Editing a helical minibinder against a phage connector protein

The starting design is a 70-residue minibinder that lays its second and third helices against a mostly helical face of the target, a phage gp6-like head-tail connector protein from Bacillales. All structures and binding effects here are computed predictions, and none is an experimental measurement.

Target sequence: MALSANALTSVTAVKEYLKIDATDTSQDSLFEALINASSNVIENYCNRSFIESTYTDEEYDGKETSNLILKNFPVYSVTSIKIDDVLVDSTEYKVRKDSGIVVRLNSVWPAGIMNIKVTYTAGYTAIPADVELACKHLVMFFYKMDVADFGRTFGEGIVLRPEAIPPQIRIILGPYRRVLV

Starting binder sequence: SLLEERLEFVEHIHGPQGERVKGTVKDLFELLPETDDEKIRRIIELAIRVLMQSFLEYVAEEEEEEHHHH

Predicted complex (target, then binder):
Amino acid sequence: MALSANALTSVTAVKEYLKIDATDTSQDSLFEALINASSNVIENYCNRSFIESTYTDEEYDGKETSNLILKNFPVYSVTSIKIDDVLVDSTEYKVRKDSGIVVRLNSVWPAGIMNIKVTYTAGYTAIPADVELACKHLVMFFYKMDVADFGRTFGEGIVLRPEAIPPQIRIILGPYRRVLV
Amino acid sequence: SLLEERLEFVEHIHGPQGERVKGTVKDLFELLPETDDEKIRRIIELAIRVLMQSFLEYVAEEEEEEHHHH
């Protein structure tokens, strides 16, 4: 098993966080799986990808507004935007890179279903330290938590509802969340 | 089981986010038969539940956004 391309930390960093000797590799496959799970949990919660990547012809619904909110940020560059597969001249829009908002100048993004295609590069070349800490903490949460014993009744068990992301992790991640509405 | 039903649901979802979630759930599931340690099994099951819940909430927010704009 290997870390996914979107992994937000490393096995080495997790083992250091858990105070596990670097030479003890007996659980490395488990840590890889937990890092991948935690990274996906964080990206699901934040509704965006963190690792810098290029997105090709990513589709958006136009809503007759001047702002087009991209799925990923911060934006490094926008290569192209097409409306109904027709290129929009780059002088007709401006990119607010930190927020991933593309503003149509002197016009709007016309209404449609999946009628706008954006090719752009966005995300972080180095994962922010607080995001990496959130990932390590979530791995620790899984690794050290025995949820099966908590709240279980003898002999039948209550259907355990996994806790949502711990509150302290949610506080850290708040600034990184993309709001869809 | 409920977990198996959720795995089957994820098999029908497409897109990069869904594919990463699916792959990670399958990897975790494949670790279950490799351990006799009940504590490790519980860790894996918790991780699967939390991952699936986060994905279902992600999907629900996207569906609500579409519904809200009608």

From helix 2, the binder's Gln17, Arg20 and Thr24 make polar contacts with target Asn44, Glu43 and Asn40, respectively. From helix 3, Ile43, Leu46, Ala47, Val50 and Leu51 cover a largely nonpolar target patch that includes Leu34, Val41 and Phe142. The starting design is the current lead as the trials begin.

Trial 1. Glu61→Leu replaces a helix 3 residue that forms a salt bridge with target Arg177. When it is introduced into the current lead, predicted binding holds steady. The leucine only grazes Arg177, while binder Leu46 picks up target Phe150. The salt bridge seems dispensable, perhaps because water competes for both charges. The edit is not kept.

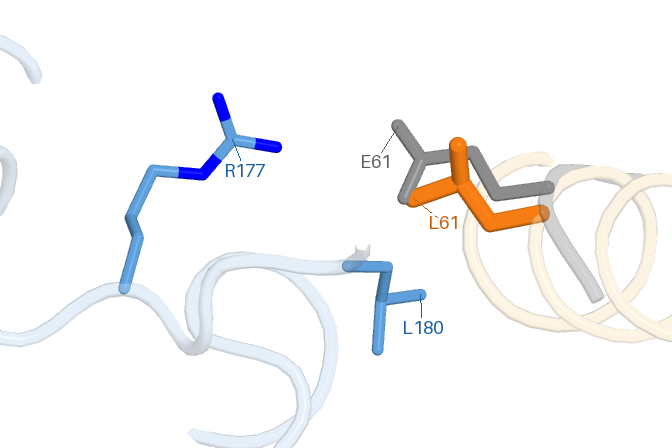
Glu61→Leu beside target Arg177 and Leu180, with the old side chain gray, the new one orange and target residues blue. These views use one predicted model apiece and draw its polar contacts as dashes; the text follows the consensus of the predictions, so the two can differ.

Trial 2. The binder is altered by Ala47→Phe, at a helix 3 position whose methyl group rests on target Phe142. Its predicted grip is thereby greatly loosened. No reliable bound arrangement emerges, so the new contacts are unknown. A phenyl ring probably needs more room than this spot offers, and alanine stays.

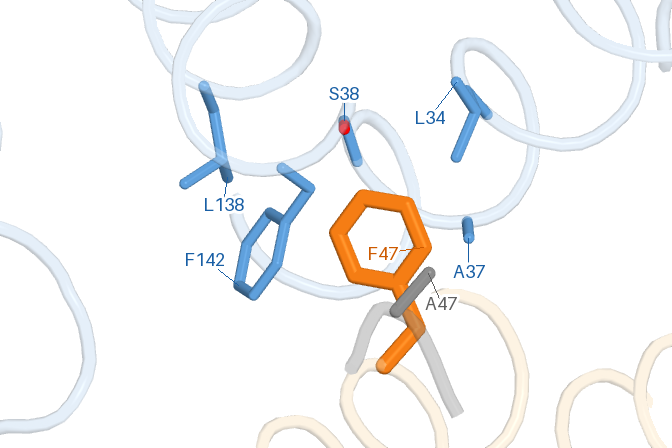
Ala47→Phe among target Leu34, Ala37, Ser38, Leu138 and Phe142.

Trial 3. Thr24→Leu, Arg42→Gln and Ile43→Leu come together. Thr24 touches target Asn36 and Ala37 and hydrogen-bonds to Asn40. Arg42 pairs with target Asp146 and Asp149, near the like-charged Arg152, and Ile43 lies against target Leu34, Phe142 and Tyr143. Predicted binding after these edits: sharply reduced. Leu24 cannot make the hydrogen bond, Gln42 trades the salt bridges for contact with target Val147, and Leu43 gains target Leu30 but leaves Phe142. Binder Glu65 also loses target Leu180. Any of these losses could contribute, and the set is dropped.

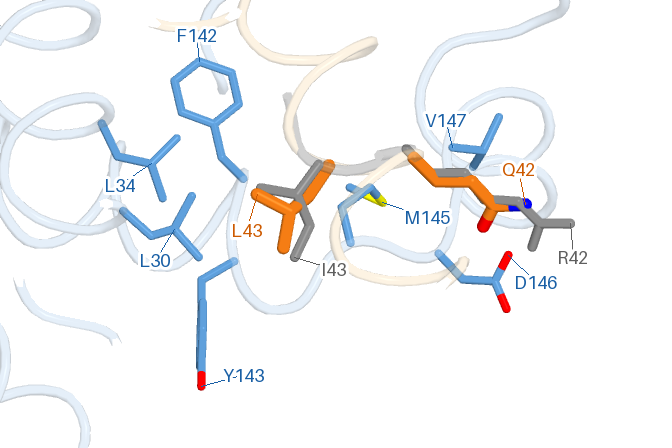
Ile43→Leu and Arg42→Gln near target Leu30, Leu34, Phe142, Tyr143, Asp146 and Val147.

Trial 4. Glu65→Met changes a residue late in helix 3 that pairs with target Lys63 and touches Leu180. For predicted binding, the edit is neutral. Methionine keeps the Leu180 contact, and a backbone hydrogen bond to Lys63 replaces the salt bridge. Binder Arg42 also meets target Val147. The charge at position 65 appears to add little, and the current lead stands.

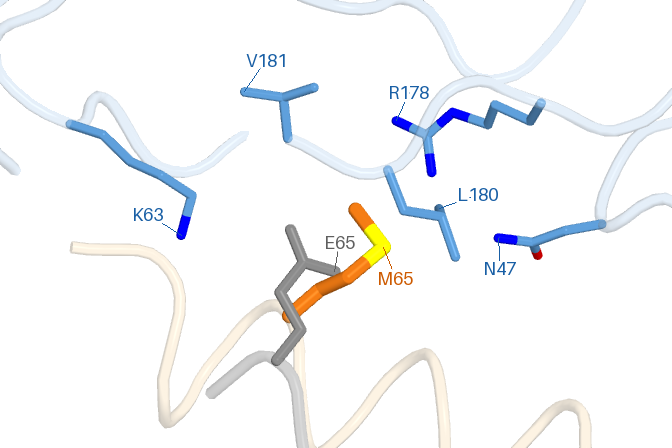
Glu65→Met beside target Lys63, Arg178 and Leu180.

Trial 5. Glu65→Phe puts an aromatic ring in place of the same glutamate, the partner of target Lys63 and Leu180. It leaves the predicted hold on the target as it was. Phe65 shows the backbone hydrogen bond to Lys63 and touches both Leu180 and Arg178 of the target. With three quite different side chains faring alike, this position is probably peripheral. Glu65 stays.

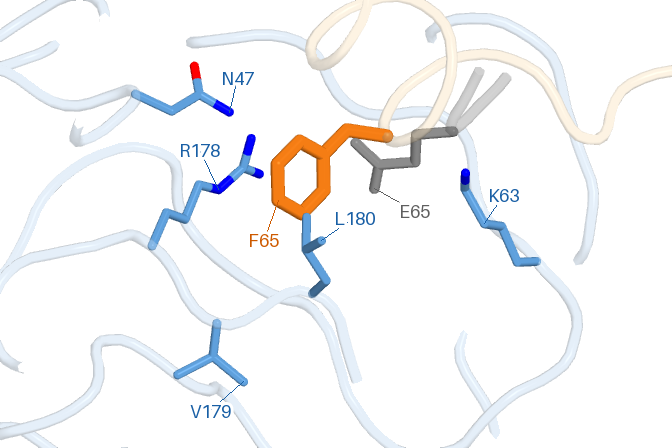
Glu65→Phe near target Lys63, Arg178 and Leu180, with the old binder laid onto the new pose.

Trial 6. Arg49→Trp replaces a helix 3 residue that only brushes target Pro162. With this edit, the binder is predicted to bind more loosely. The tryptophan rests on target Phe154, binder Lys39 and Arg42 reach target Val147, and binder Leu46 reaches target Phe150. These added contacts do not explain the decline. Arg49 is retained.

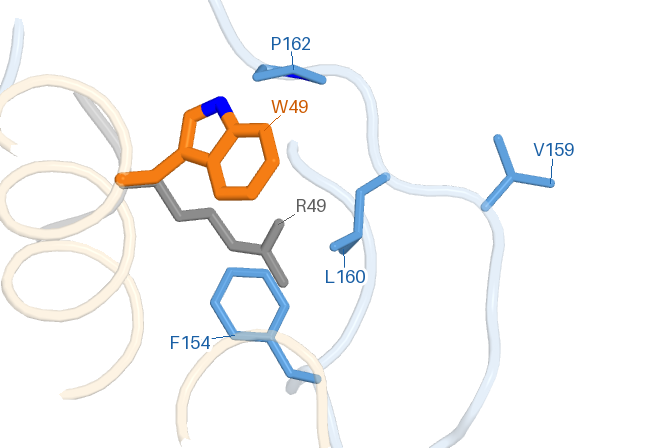
Arg49→Trp near target Phe154, Val159, Leu160 and Pro162.

Trial 7. Ala47→Trp returns to the alanine that sits on target Phe142. When it is introduced into the current lead, predicted binding declines steeply. As with phenylalanine, the complex cannot be placed with confidence. The still larger indole ring probably keeps helix 3 from seating, and the edit is discarded.

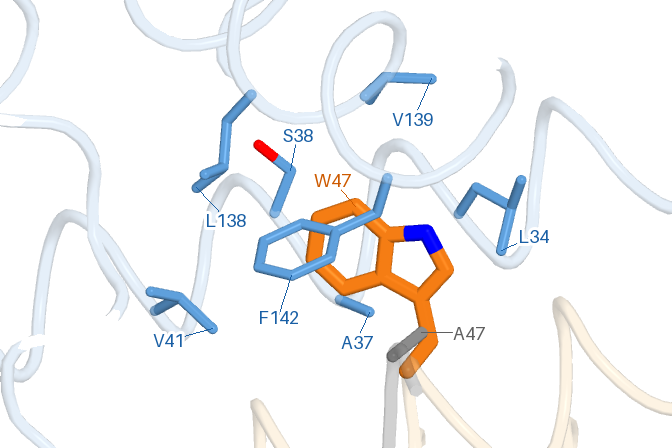
Ala47→Trp among target Leu34, Ala37, Ser38, Val41 and Phe142.

Trial 8. The binder is altered by Ser54→Thr in helix 3, where serine touches target Val41 and hydrogen-bonds to Asn44. Its predicted grip is thereby loosened. Threonine keeps both interactions and adds target Ile165, while binder Phe55 settles against target Asn44. The contacts give no clear cause, though a β-branched side chain may fit this helical site less comfortably. Ser54 stays.

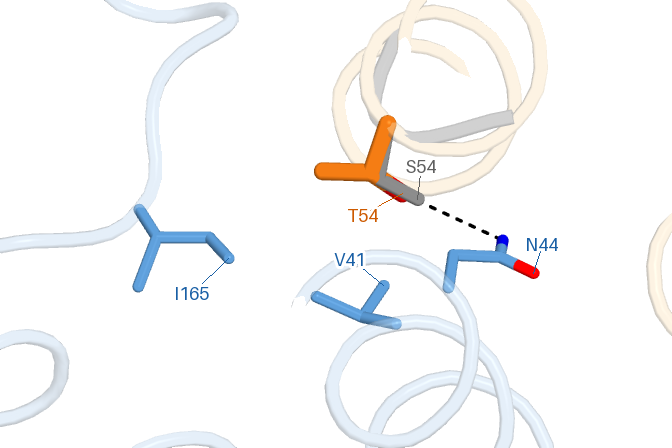
Ser54→Thr beside target Val41, Asn44 and Ile165.

Trial 9. Arg20→Lys, Val21→Ala and Ser54→Gln are combined. Arg20 touches target Asn6 and pairs with Glu43, Val21 skims target Asn40 and Asn44, and Ser54 contacts target Val41 and Asn44. Predicted binding after these edits: greatly reduced. The modelled arrangement is too uncertain to give contacts. Lysine offers fewer hydrogen-bonding options than arginine, and glutamine may crowd the serine's site, but the effects cannot be separated. None is kept.

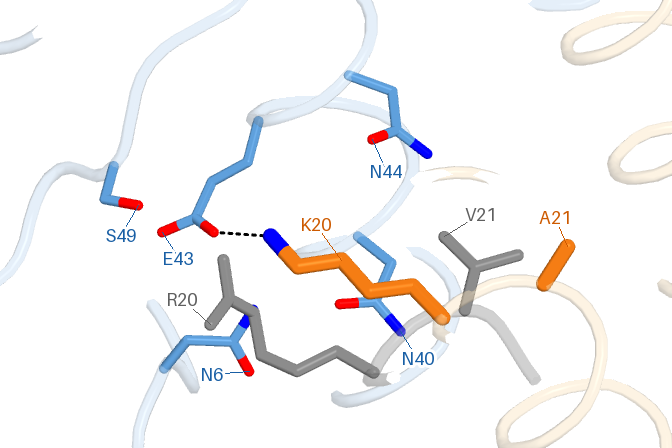
Arg20→Lys and Val21→Ala near target Asn6, Asn40, Glu43 and Asn44.

Trial 10. Gln17→Arg in helix 2 comes with Glu45→Lys and Glu62→Met in helix 3. Gln17 hydrogen-bonds to target Asn44, Glu45 has no lasting target contact, and Glu62 just reaches target Asn47. For predicted binding, the combination is beneficial. Arg17 keeps the Asn44 bond and adds one to the backbone of target Glu43, while Lys45 and Met62 touch as little as their predecessors. Arginine's reach is a plausible cause, but so is the binder's less negative charge, and no edit is tested alone. All three enter the current lead.

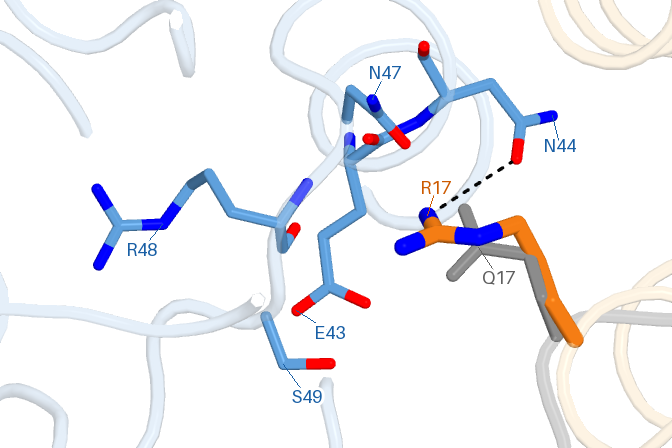
Gln17→Arg beside target Glu43, Asn44, Asn47, Arg48 and Ser49.

Trial 11. Ala47→Glu brings a charged side chain to the position facing target Phe142. It leaves the predicted hold far looser than that of the current lead. Glutamate wedges among target Leu34, Ala37 and Phe142 and hydrogen-bonds to the side chain and backbone of Ser38. Those bonds probably cannot repay the cost of burying a charge in a tight, nonpolar space. Like both aromatic replacements, glutamate is larger than alanine, which stays.

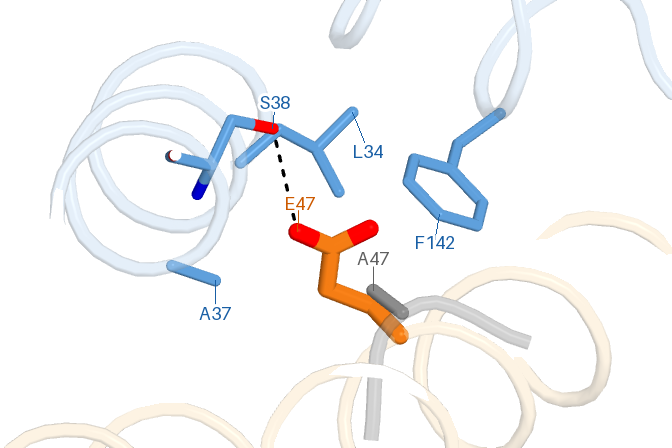
Ala47→Glu among target Leu34, Ala37, Ser38 and Phe142.

Trial 12. Ile40→Thr, Arg42→Ala and His70→Met are made together. Ile40 touches target Leu30, Arg42 has no persistent target contact in the current lead, and the terminal His70 grazes target Gly112. This variant is predicted to bind about as well as the current lead. Thr40 still meets Leu30, Ala42 touches target Phe150, and Met70 makes no stable contact. These positions seem tolerant, although opposing effects could cancel. The edits are not carried forward.

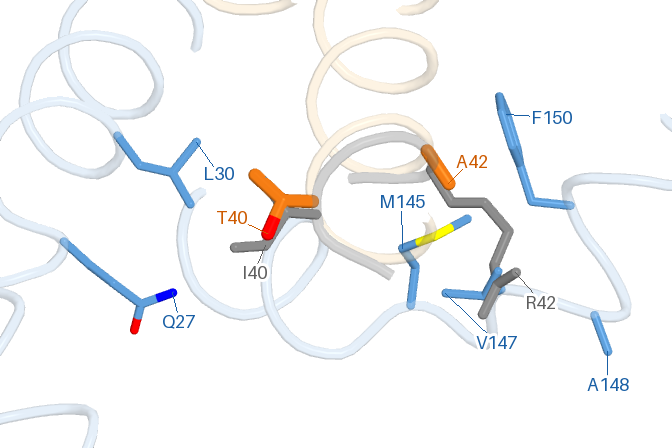
Arg42→Ala and Ile40→Thr near target Gln27, Leu30, Val147 and Phe150.

Trial 13. Phe55→Tyr adds a hydroxyl to a helix 3 ring that lightly touches target Asn44. When it is introduced into the current lead, predicted binding improves. Tyr55 now lies against Asn44, and binder Val21 closes onto target Asn40. No hydrogen bond appears for the hydroxyl, so the gain may come from snugger packing and a ring better suited to polar surroundings. Tyr55 joins the current lead.

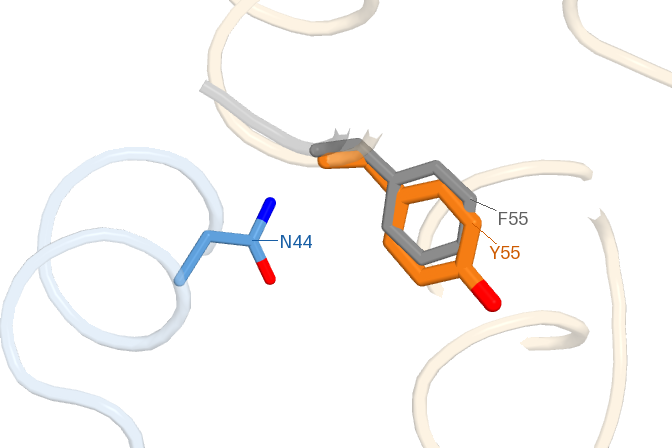
Phe55→Tyr beside target Asn44.

Trial 14. The binder is altered by Arg17→Tyr, replacing the side chain that hydrogen-bonds to target Asn44 and the Glu43 backbone. Its predicted grip is thereby much loosened. Tyr17 makes neither bond, and binder Tyr55 loses its packing on Asn44. New contacts from binder Leu46 to target Phe150 and from binder Glu61 to target Asn47 do not compensate. A flexible donor such as glutamine or arginine can apparently reach Asn44 in a way the rigid ring cannot. Arg17 stays.

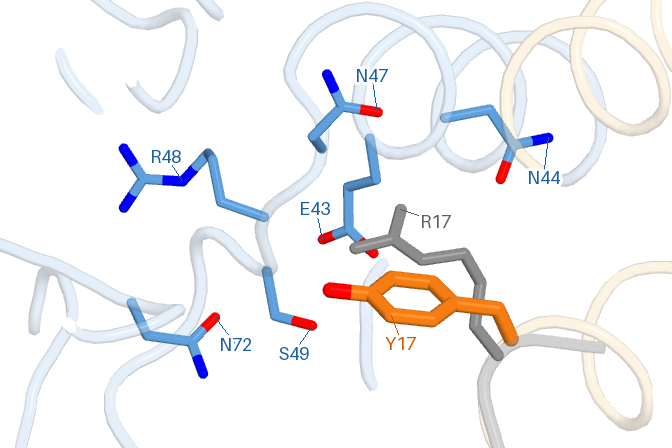
Arg17→Tyr beside target Glu43, Asn44, Asn47 and Arg48.

Trial 15. Ile43→Phe, Ile44→Pro and Gln53→Ser all fall in helix 3. Ile43 rests on target Leu34, Phe142 and Tyr143, Ile44 rests on target Leu30, and Gln53 brushes target Glu163. Predicted binding after these edits: sharply reduced. Phe43 and Pro44 hold no steady contact, and binder Ile40 lets go of Leu30, although Ser53 meets Glu163 and binder Glu61 bonds to target Asn47. Proline may distort the helix and phenylalanine may fit poorly, but neither is tested alone. The set is dropped.

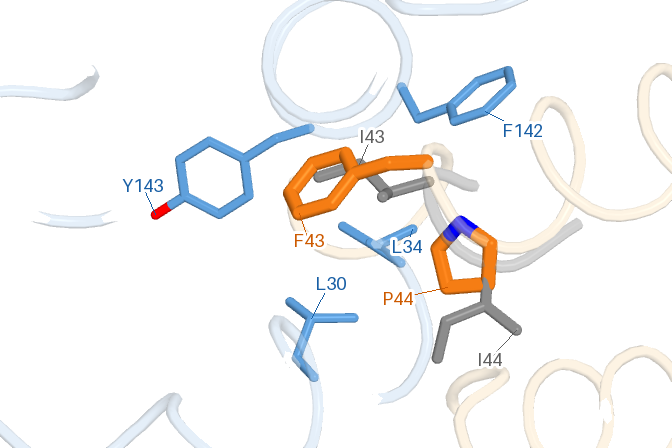
Ile43→Phe and Ile44→Pro near target Leu30, Leu34, Phe142 and Tyr143.

The best design overall comes from trial 13 and carries Gln17→Arg, Glu45→Lys, Phe55→Tyr and Glu62→Met. It is predicted to bind far better than the starting design, and its interface is modelled with confidence.

Final binder sequence: SLLEERLEFVEHIHGPRGERVKGTVKDLFELLPETDDEKIRRIIKLAIRVLMQSYLEYVAEMEEEEHHHH

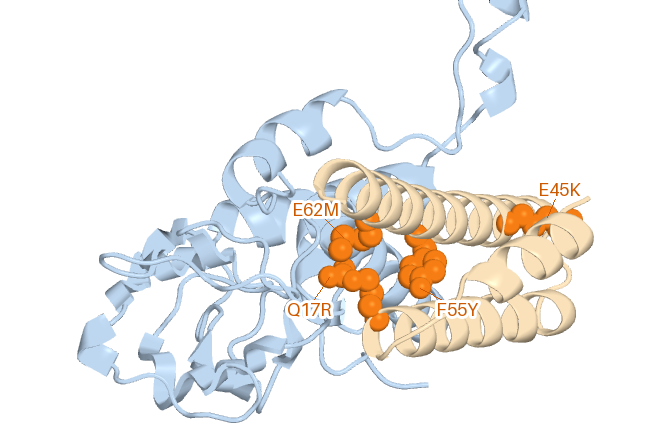
The whole final complex, with the target pale blue, the binder pale orange and side chains that differ from the start shown as orange spheres.

Against this target, the predictions favor a close-fitting nonpolar face on helix 3. Binder Ile43, Leu46, Ala47, Val50 and Leu51 cover the patch around target Leu34, Val41 and Phe142, with Ile40 and Ile44 on target Leu30. Position 47 is best left as alanine, since aromatic and charged replacements all cost heavily.

Along the target's polar stretch of Asn40, Glu43 and Asn44, the predictions favor a long hydrogen-bond donor at binder position 17, serine over threonine at 54, and tyrosine over phenylalanine at 55. Binder Arg20 and Thr24 also bond to this stretch, though they are changed only in groups. The salt bridges from binder positions 61 and 65 appear optional. Tyrosine at 17, tryptophan at 49 and probably proline within helix 3 are best avoided, and added contacts alone are no assurance of tighter predicted binding.